# Designing a minibinder against plant inorganic diphosphatase

An arginine sits on a loop of this land-plant inorganic diphosphatase, near the helix that ends the chain. That helix offers a binder hydrophobic side chains mixed with charged ones, and a 65-residue minibinder lies against the site with two helices of its own. Every structure and binding effect described here is computed, and none is measured.

The target: MVPPIETTNKTSDAHRAPHTPLNERILSSMTRRSAAAHPWHDLEIGPGAPNVFNCVIEIGKGGKVKYELDKKTGLIKVDRVLYSSVVYPHNYGFIPRTLCEDNDPMDVLVIMQEPVLPGCFLRAKAIGLMPMIDQGEKDDKIIAVCADDPEYRHYNDIKELPPHRLAEIRRFFEEYKKNENKEVAVNDFLPASAANEAIQYSMNLYADYIVESLRR

The starting binder: SIEEALRALNQALINEYLRTFRALRDARDDDDGDDDEIDRLRARLRILRGQMFAVKDAIDAVRRQ

A model of the two together, with the target as the first chain:
Amino acid sequence: MVPPIETTNKTSDAHRAPHTPLNERILSSMTRRSAAAHPWHDLEIGPGAPNVFNCVIEIGKGGKVKYELDKKTGLIKVDRVLYSSVVYPHNYGFIPRTLCEDNDPMDVLVIMQEPVLPGCFLRAKAIGLMPMIDQGEKDDKIIAVCADDPEYRHYNDIKELPPHRLAEIRRFFEEYKKNENKEVAVNDFLPASAANEAIQYSMNLYADYIVESLRR
Amino acid sequence: SIEEALRALNQALINEYLRTFRALRDARDDDDGDDDEIDRLRARLRILRGQMFAVKDAIDAVRRQ
Repeated sequence: MVPPIETTNKTSDAHRAPHTPLNERILSSMTRRSAAAHPWHDLEIGPGAPNVFNCVIEIGKGGKVKYELDKKTGLIKVDRVLYSSVVYPHNYGFIPRTLCEDNDPMDVLVIMQEPVLPGCFLRAKAIGLMPMIDQGEKDDKIIAVCADDPEYRHYNDIKELPPHRLAEIRRFFEEYKKNENKEVAVNDFLPASAANEAIQYSMNLYADYIVESLRR
Repeated sequence: SIEEALRALNQALINEYLRTFRALRDARDDDDGDDDEIDRLRARLRILRGQMFAVKDAIDAVRRQ
């Protein structure tokens, strides 16, 4: 969930009803004197969005440690080591300046030749969307290729991938939480146009939250 | 569409707001900070905030049609 932003030169009126603080990430950034950049907010998505975009890698290809963005600090933290016998099949992370209905940034799986260290960012090109329900919540994933990887940058749509690649991705997400007794449902993959629309929608949600948070 | 154009404008305003916000933070962290620059950045953030509110209201109005 996106932490609420505290807006507030104008809200010194402590006698008012309690409010959820506004976007905590922006406010945390404002109060720190020597803070590292917050990759969710400080990295621009890039001028080619939604088709080509910057993303921050949390988990390298082949990784079993589930790193994730700490929304308060902007650091990449260890969440847990996966119980499952499978590893992340591709580099995995999030798209900056996006927001989904679950209050997290949009997730992306980036197909490329090599693993990427957690915390690095790269240019990705959306080629598809994997609709997913995780514990009853929509948790769709963008499927992308690294735009700067000569082996993959020519792909434009998920239908161009061999079916076994898609099956591996689906199997990983269906299985990775089973030893944690958590339910995940993965639907049919959708084409690049659906991914572009989902990214654009997430950009719009992010913009709306920023404006609304500043208004309070 | 009109909504798409307004959304693109809003994205540009958000990018400029966050860029200016970071510049203000950096200026305030500088021990040799320029108080005039800090004041200019604050004034710019106020203007951008008003513009972002106006564009969001326009988006909402278009969507109600």

The binder's first helix reaches the arginine, target R97, and runs past target M203, A207 and I210. Its second helix meets target V211, L214 and R215. Each step changes the best design so far and is compared with it.

## F21W and D57E

Binder F21 rests on target S29 and M30, while binder D57 forms a salt bridge with target R215. What do F21W and D57E do to predicted affinity? They reduce it sharply.

The pose shifts. W21 lands on target E174, E183 and A185 and hydrogen-bonds to the V186 backbone. E57 has no steady partner, and the second helix loses contacts with target D208, V211 and R215. The larger ring may pull the binder out of place, though either change could be responsible. Both are dropped.

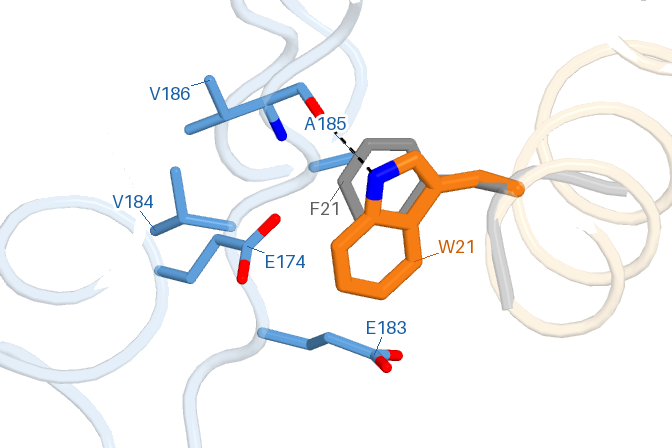
F21W near target E174, E183 and A185, with the old binder laid onto the new pose, the old side chain gray, the new one orange and target residues blue. Only one of the repeated predictions is pictured each time, with dashes for its possible hydrogen bonds; the discussion ignores those that don't recur across predictions.

## Q11L and L24M

Binder Q11 lies against target M203 and hydrogen-bonds to its backbone. Binder L24 has no steady target contact. What does pairing Q11L with L24M do to modelled binding? It strengthens it.

L11 gives up the hydrogen bond but stays against M203, and M24 remains off the interface. A hydrophobic leucine plausibly suits the methionine better than a polar amide does, although neither change is tested alone. Both are carried forward.

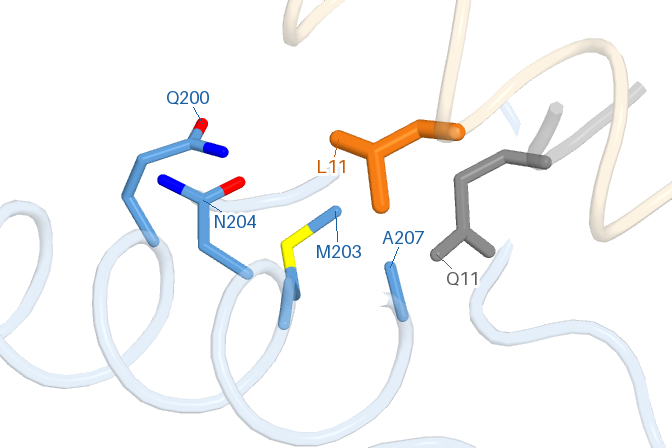
Q11L beside target Q200, M203, N204 and A207.

## R22Y and D29T

Binder R22 sits against target D42, and binder D29 only grazes target R32, S34 and A35. Do R22Y and D29T compromise predicted recognition of the target? Yes, they do.

Y22 hydrogen-bonds to D42, T29 settles against target R33, and the pose moves. Both changes remove a charge near an opposite one on the target, which may cost more than the new contacts repay. Neither is kept.

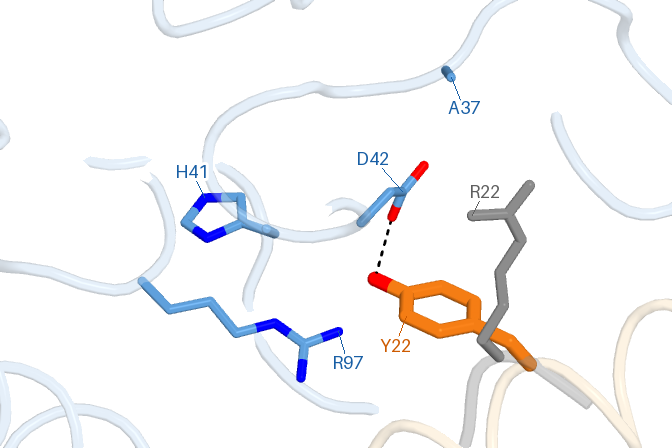
R22Y with target A37, H41, D42 and R97.

## I14V

Binder I14 packs against target A207 and I210. Where does I14V belong: predicted stronger binder, weaker binder or no change? It goes with the stronger binders.

V14 touches the same residues with one carbon fewer. The contacts alone don't explain the gain, but a smaller side chain may let the helices sit together more comfortably. The valine is carried forward.

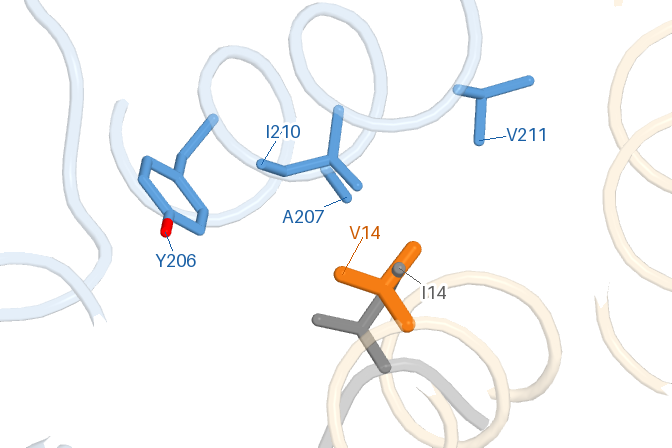
I14V facing target Y206, A207, I210 and V211.

## L18H and K56R

Binder L18 lies against target R97 and Y206. Binder K56 touches target D208 and V211 and forms a salt bridge with E212. Is L18H with K56R an upgrade for computed binding? No, it is a large downgrade.

H18 stays on R97 and hydrogen-bonds to Y206. R56 still touches V211, but its salt bridge goes to D208. A more polar residue at 18 and a rerouted charge at 56 are both possible costs, and both changes are set aside.

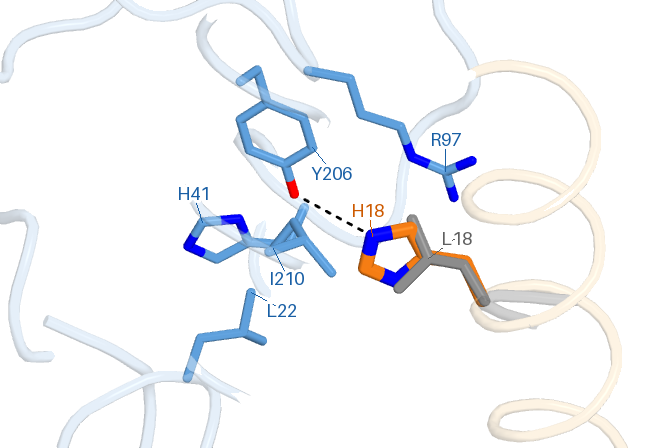
L18H among target L22, H41, R97, Y206 and I210, with the old binder laid onto the new pose.

## L18V

Binder L18, spanning target R97 and Y206, now changes alone. Is L18V tolerated without loss of predicted affinity? No, a great deal is lost.

V18 keeps R97 but no longer reaches Y206, and a contact gained between binder R22 and target D42 does not compensate. Valine is hydrophobic too, so the likely problem is its shorter, differently branched shape. Leucine stays.

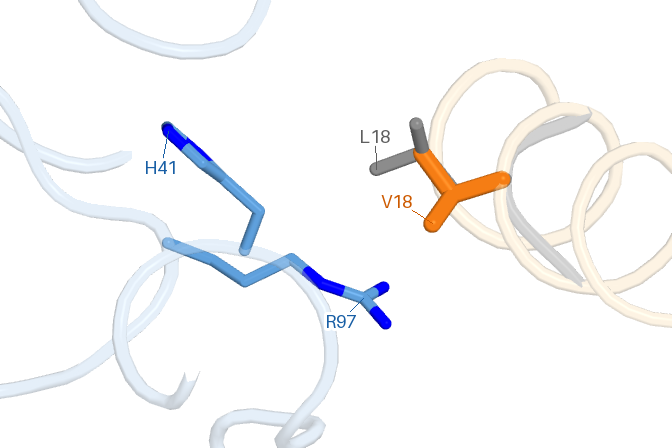
L18V near target H41 and R97, with the old binder laid onto the new pose.

## N15D, L18H and K56R

Binder N15 hydrogen-bonds to target R97, binder L18 touches R97 and Y206, and binder K56 meets target D208, V211 and E212. How does expected affinity respond to N15D, L18H and K56R together? It falls.

D15 forms a salt bridge with R97. H18 touches target H41 and R97 and hydrogen-bonds to Y206, R56 again pairs with D208, and binder R49 gains a hydrogen bond to the backbone of target L214. The loss is smaller than with L18H and K56R alone, so the new charge pair may help here. Still, none of the changes is kept.

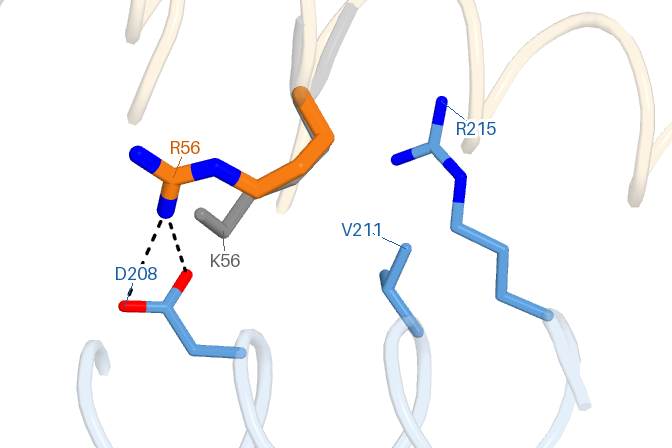
K56R with target D208, V211 and R215, with the old binder laid onto the new pose.

## L18H and F21N

Binder L18 still sits on target R97 and Y206, while binder F21 by now has no steady target contact. What do L18H and F21N do to predicted binding? Nothing notable; it holds about steady.

H18 again touches R97 and hydrogen-bonds to Y206, and N21 finds no partner. Histidine can evidently be accommodated in this combination, though a gain from one change could hide a loss from the other. The best design so far is unchanged.

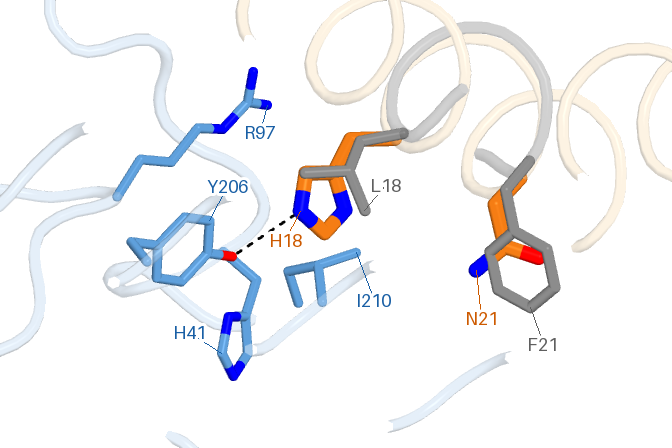
L18H and F21N, shown with target H41, R97, Y206 and I210.

## F53Q

Binder F53 covers target V211, L214 and R215, and its backbone hydrogen-bonds to R215. Does F53Q compromise recognition in the model? Yes, recognition suffers.

Q53 touches only R215, and the backbone bond is gone, although binder R49 gains a hydrogen bond to the L214 backbone. A flexible polar side chain probably cannot replace a broad ring over this hydrophobic patch. Phenylalanine stays.

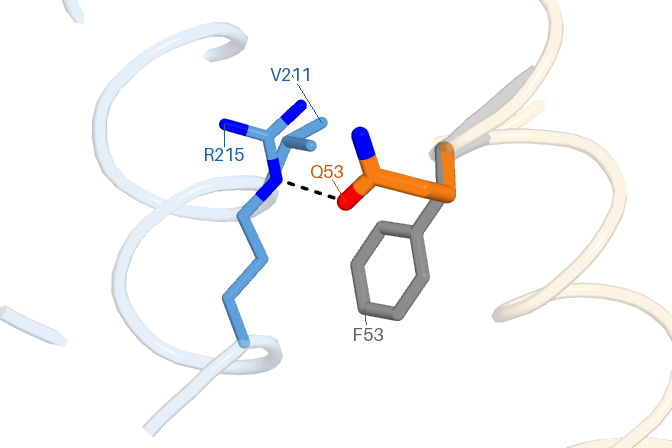
F53Q beside target V211 and R215, with the old binder laid onto the new pose.

## Y17W and L18H

Binder Y17 leans on target L214, and its neighbor L18 on target R97 and Y206. Do Y17W and L18H make a predicted stronger binder, a weaker one or no change? They make a weaker one.

W17 keeps L214, while H18 keeps both partners and adds its hydrogen bond to Y206. The contacts don't account for the loss, and an extra hydrogen bond is clearly no guarantee of a gain. Both changes are dropped.

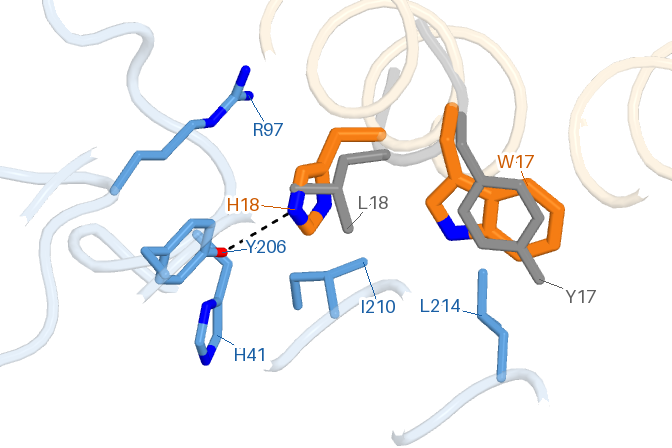
L18H and Y17W with target H41, R97, Y206, I210 and L214.

## R7Q, L18S and M52F

Binder R7 touches target N204 and forms a salt bridge with D208. Binder L18 lies on target R97 and Y206, and binder M52 on target V211. Are R7Q, L18S and M52F an upgrade over the best design so far? No, predicted binding is far worse.

The binder has no reliable modelled position, so its new contacts cannot be read. Removing a charge, shrinking the leucine and adding a bulky ring could each contribute. All are discarded.

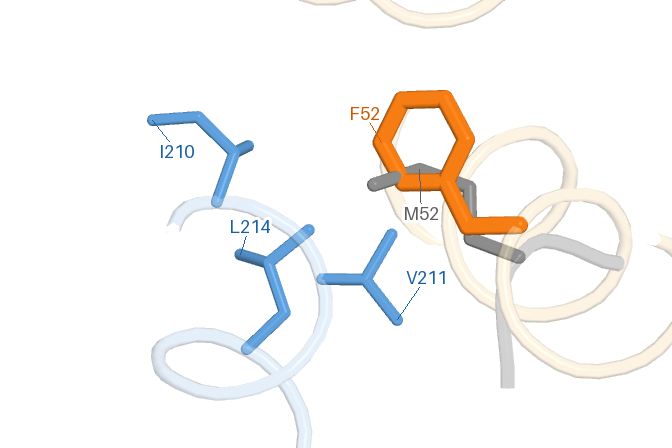
M52F with target I210, V211 and L214.

## Y17W

Binder Y17, resting on target L214, now changes alone. Is Y17W tolerated without loss of computed affinity? Yes, affinity is about the same.

W17 also rests on L214, so either aromatic ring seems to serve. This suggests that the earlier loss with Y17W and L18H comes from the histidine, or from the pairing. Tyrosine stays.

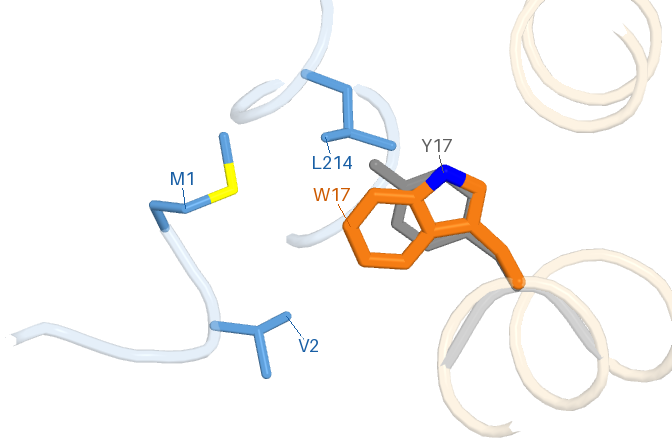
Y17W near target M1, V2 and L214, with the old binder laid onto the new pose.

## N10L, F21N and R28I

Binder N10 only brushes target A207, D208 and V211, and binder F21 and R28 have no steady target contacts. What happens to predicted affinity with N10L, F21N and R28I? It rises.

L10 packs against A207, N21 and I28 stay clear of the target, and binder M52 loses its contact with V211. The leucine may extend the hydrophobic face formed by binder L11 and V14, but its share of the gain is not isolated. All three changes are carried forward.

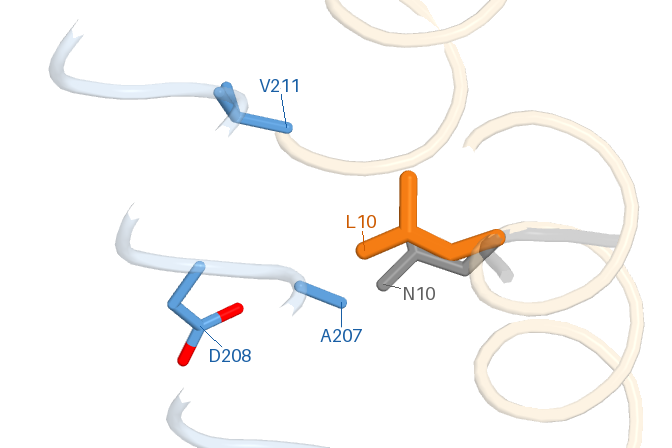
N10L facing target A207, D208 and V211.

## I28A, D29Q and R49V

Binder I28 has no steady partner, binder D29 skims target R33 and S34, and binder R49 just reaches target L214. What do I28A, D29Q and R49V do to modelled binding? They leave it much as it is.

A28 stays off the target, Q29 skims target R32 and A35, and V49 hardly meets L214. Binder M52 regains target V211. The changed positions seem too peripheral to matter much, and the changes are not kept.

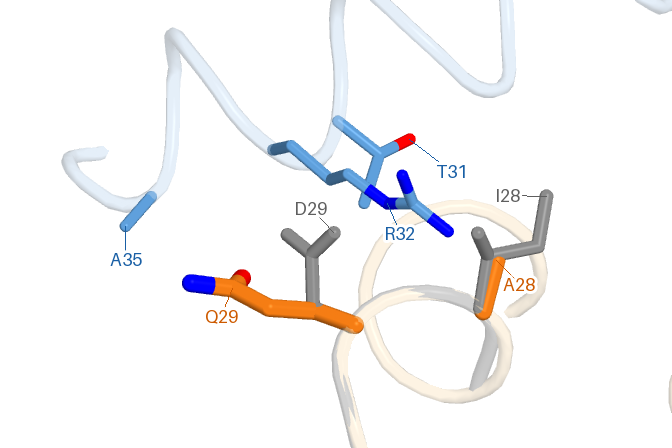
D29Q and I28A near target T31, R32 and A35, with the old binder laid onto the new pose.

## D31F and R49E

Binder D31 sits in the loop between the helices without a steady target contact, and binder R49 grazes target L214. Do D31F and R49E compromise expected recognition? No, it is essentially unaffected.

The pose shifts, F31 brushes target R25, and E49 packs against L214. Even a charge reversal at 49 passes in this pairing, which suggests that little depends on that charge. Neither change is adopted.

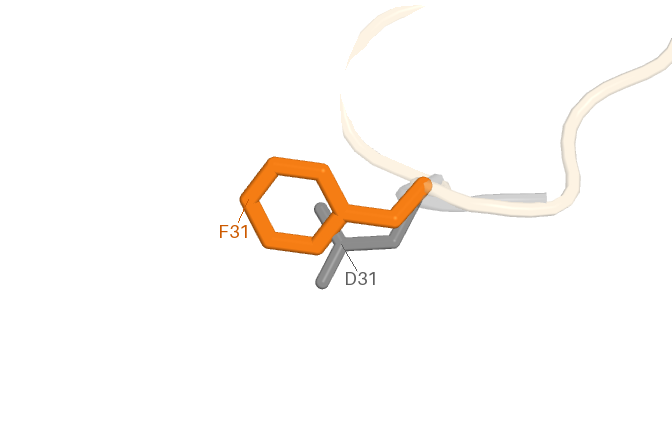
D31F, with the old binder laid onto the new pose and no target residue close enough to draw.

## N15H

Binder N15 hydrogen-bonds to target R97. Which bin does N15H fall into: predicted stronger binder, weaker binder or no change? No appreciable change.

H15 loses the hydrogen bond and makes only glancing contact with target I45 and R97. That bond probably contributes little, perhaps because water can replace it. Asparagine stays.

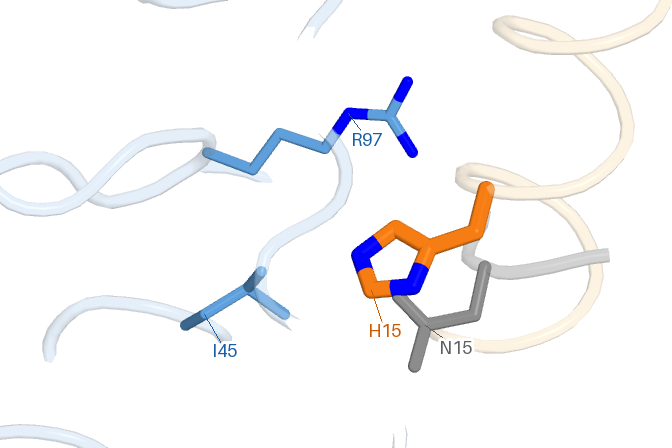
N15H beside target I45 and R97.

## R22K

Binder R22 lies against target A37 and forms a salt bridge with D42. Is R22K an upgrade for predicted binding? No, it is a sideways move.

The pose shifts, and K22 touches D42 without the salt bridge or the A37 contact. Keeping a positive charge near the aspartate may be enough, which would fit the loss seen with R22Y and D29T. Arginine stays.

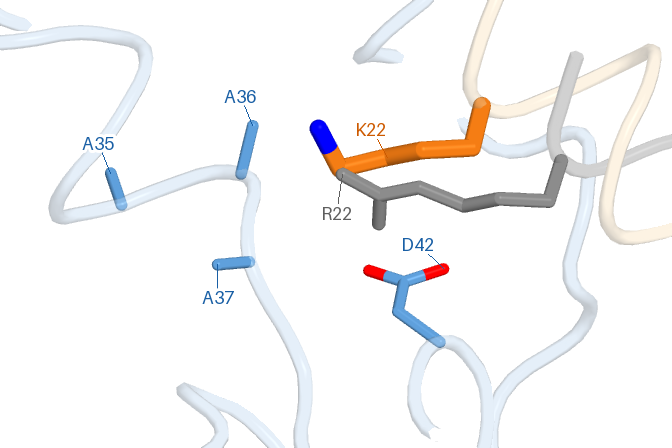
R22K with target A35, A36, A37 and D42.

## The resulting design

The best design overall carries N10L, Q11L, I14V, F21N, L24M and R28I. It is predicted to bind far better than the start, with a confidently modelled interface.

Its sequence: SIEEALRALLLALVNEYLRTNRAMRDAIDDDDGDDDEIDRLRARLRILRGQMFAVKDAIDAVRRQ

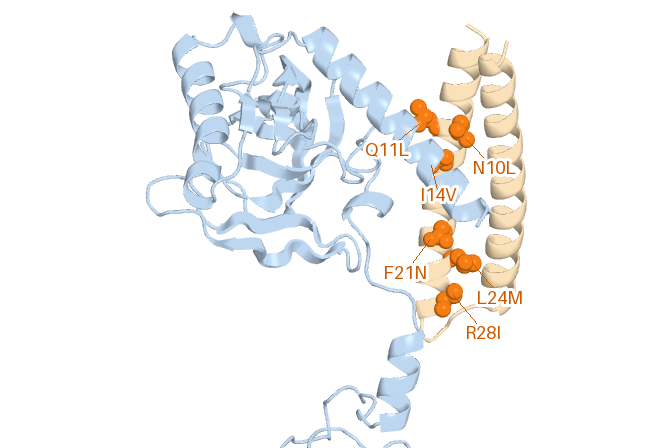
The whole final complex, with the target pale blue, the binder pale orange and side chains that differ from the start as orange spheres.

## What this target wants from a binder

The predictions favor a well-fitted hydrophobic face along the target's last helix. Binder L10 and L11 cover target A207 and M203, though each arrives with other changes. Size matters at binder positions 14 and 18: valine is favored over isoleucine against target A207 and I210, while leucine is strongly favored over valine between target R97 and Y206. An aromatic ring at binder 53 suits target V211, L214 and R215, and either tyrosine or tryptophan at binder 17 suits L214.

Complementary charges surround this face in the final model. Binder R7 pairs with target D208, R19 with target E44, R22 and R25 with target D42, and D57 with target R215, while binder K56 lies on target D208 and V211. Their individual worth is mostly untested, though lysine serves at 22. Binder positions 15, 28, 31 and 49 appear forgiving.

The predictions argue against shortening binder L18 or replacing F53 with glutamine. They also counsel caution with histidine at 18, and with F21W, D57E and K56R, which appear only in losing combinations. Here, a close hydrophobic fit looks like a better bet than an added hydrogen bond.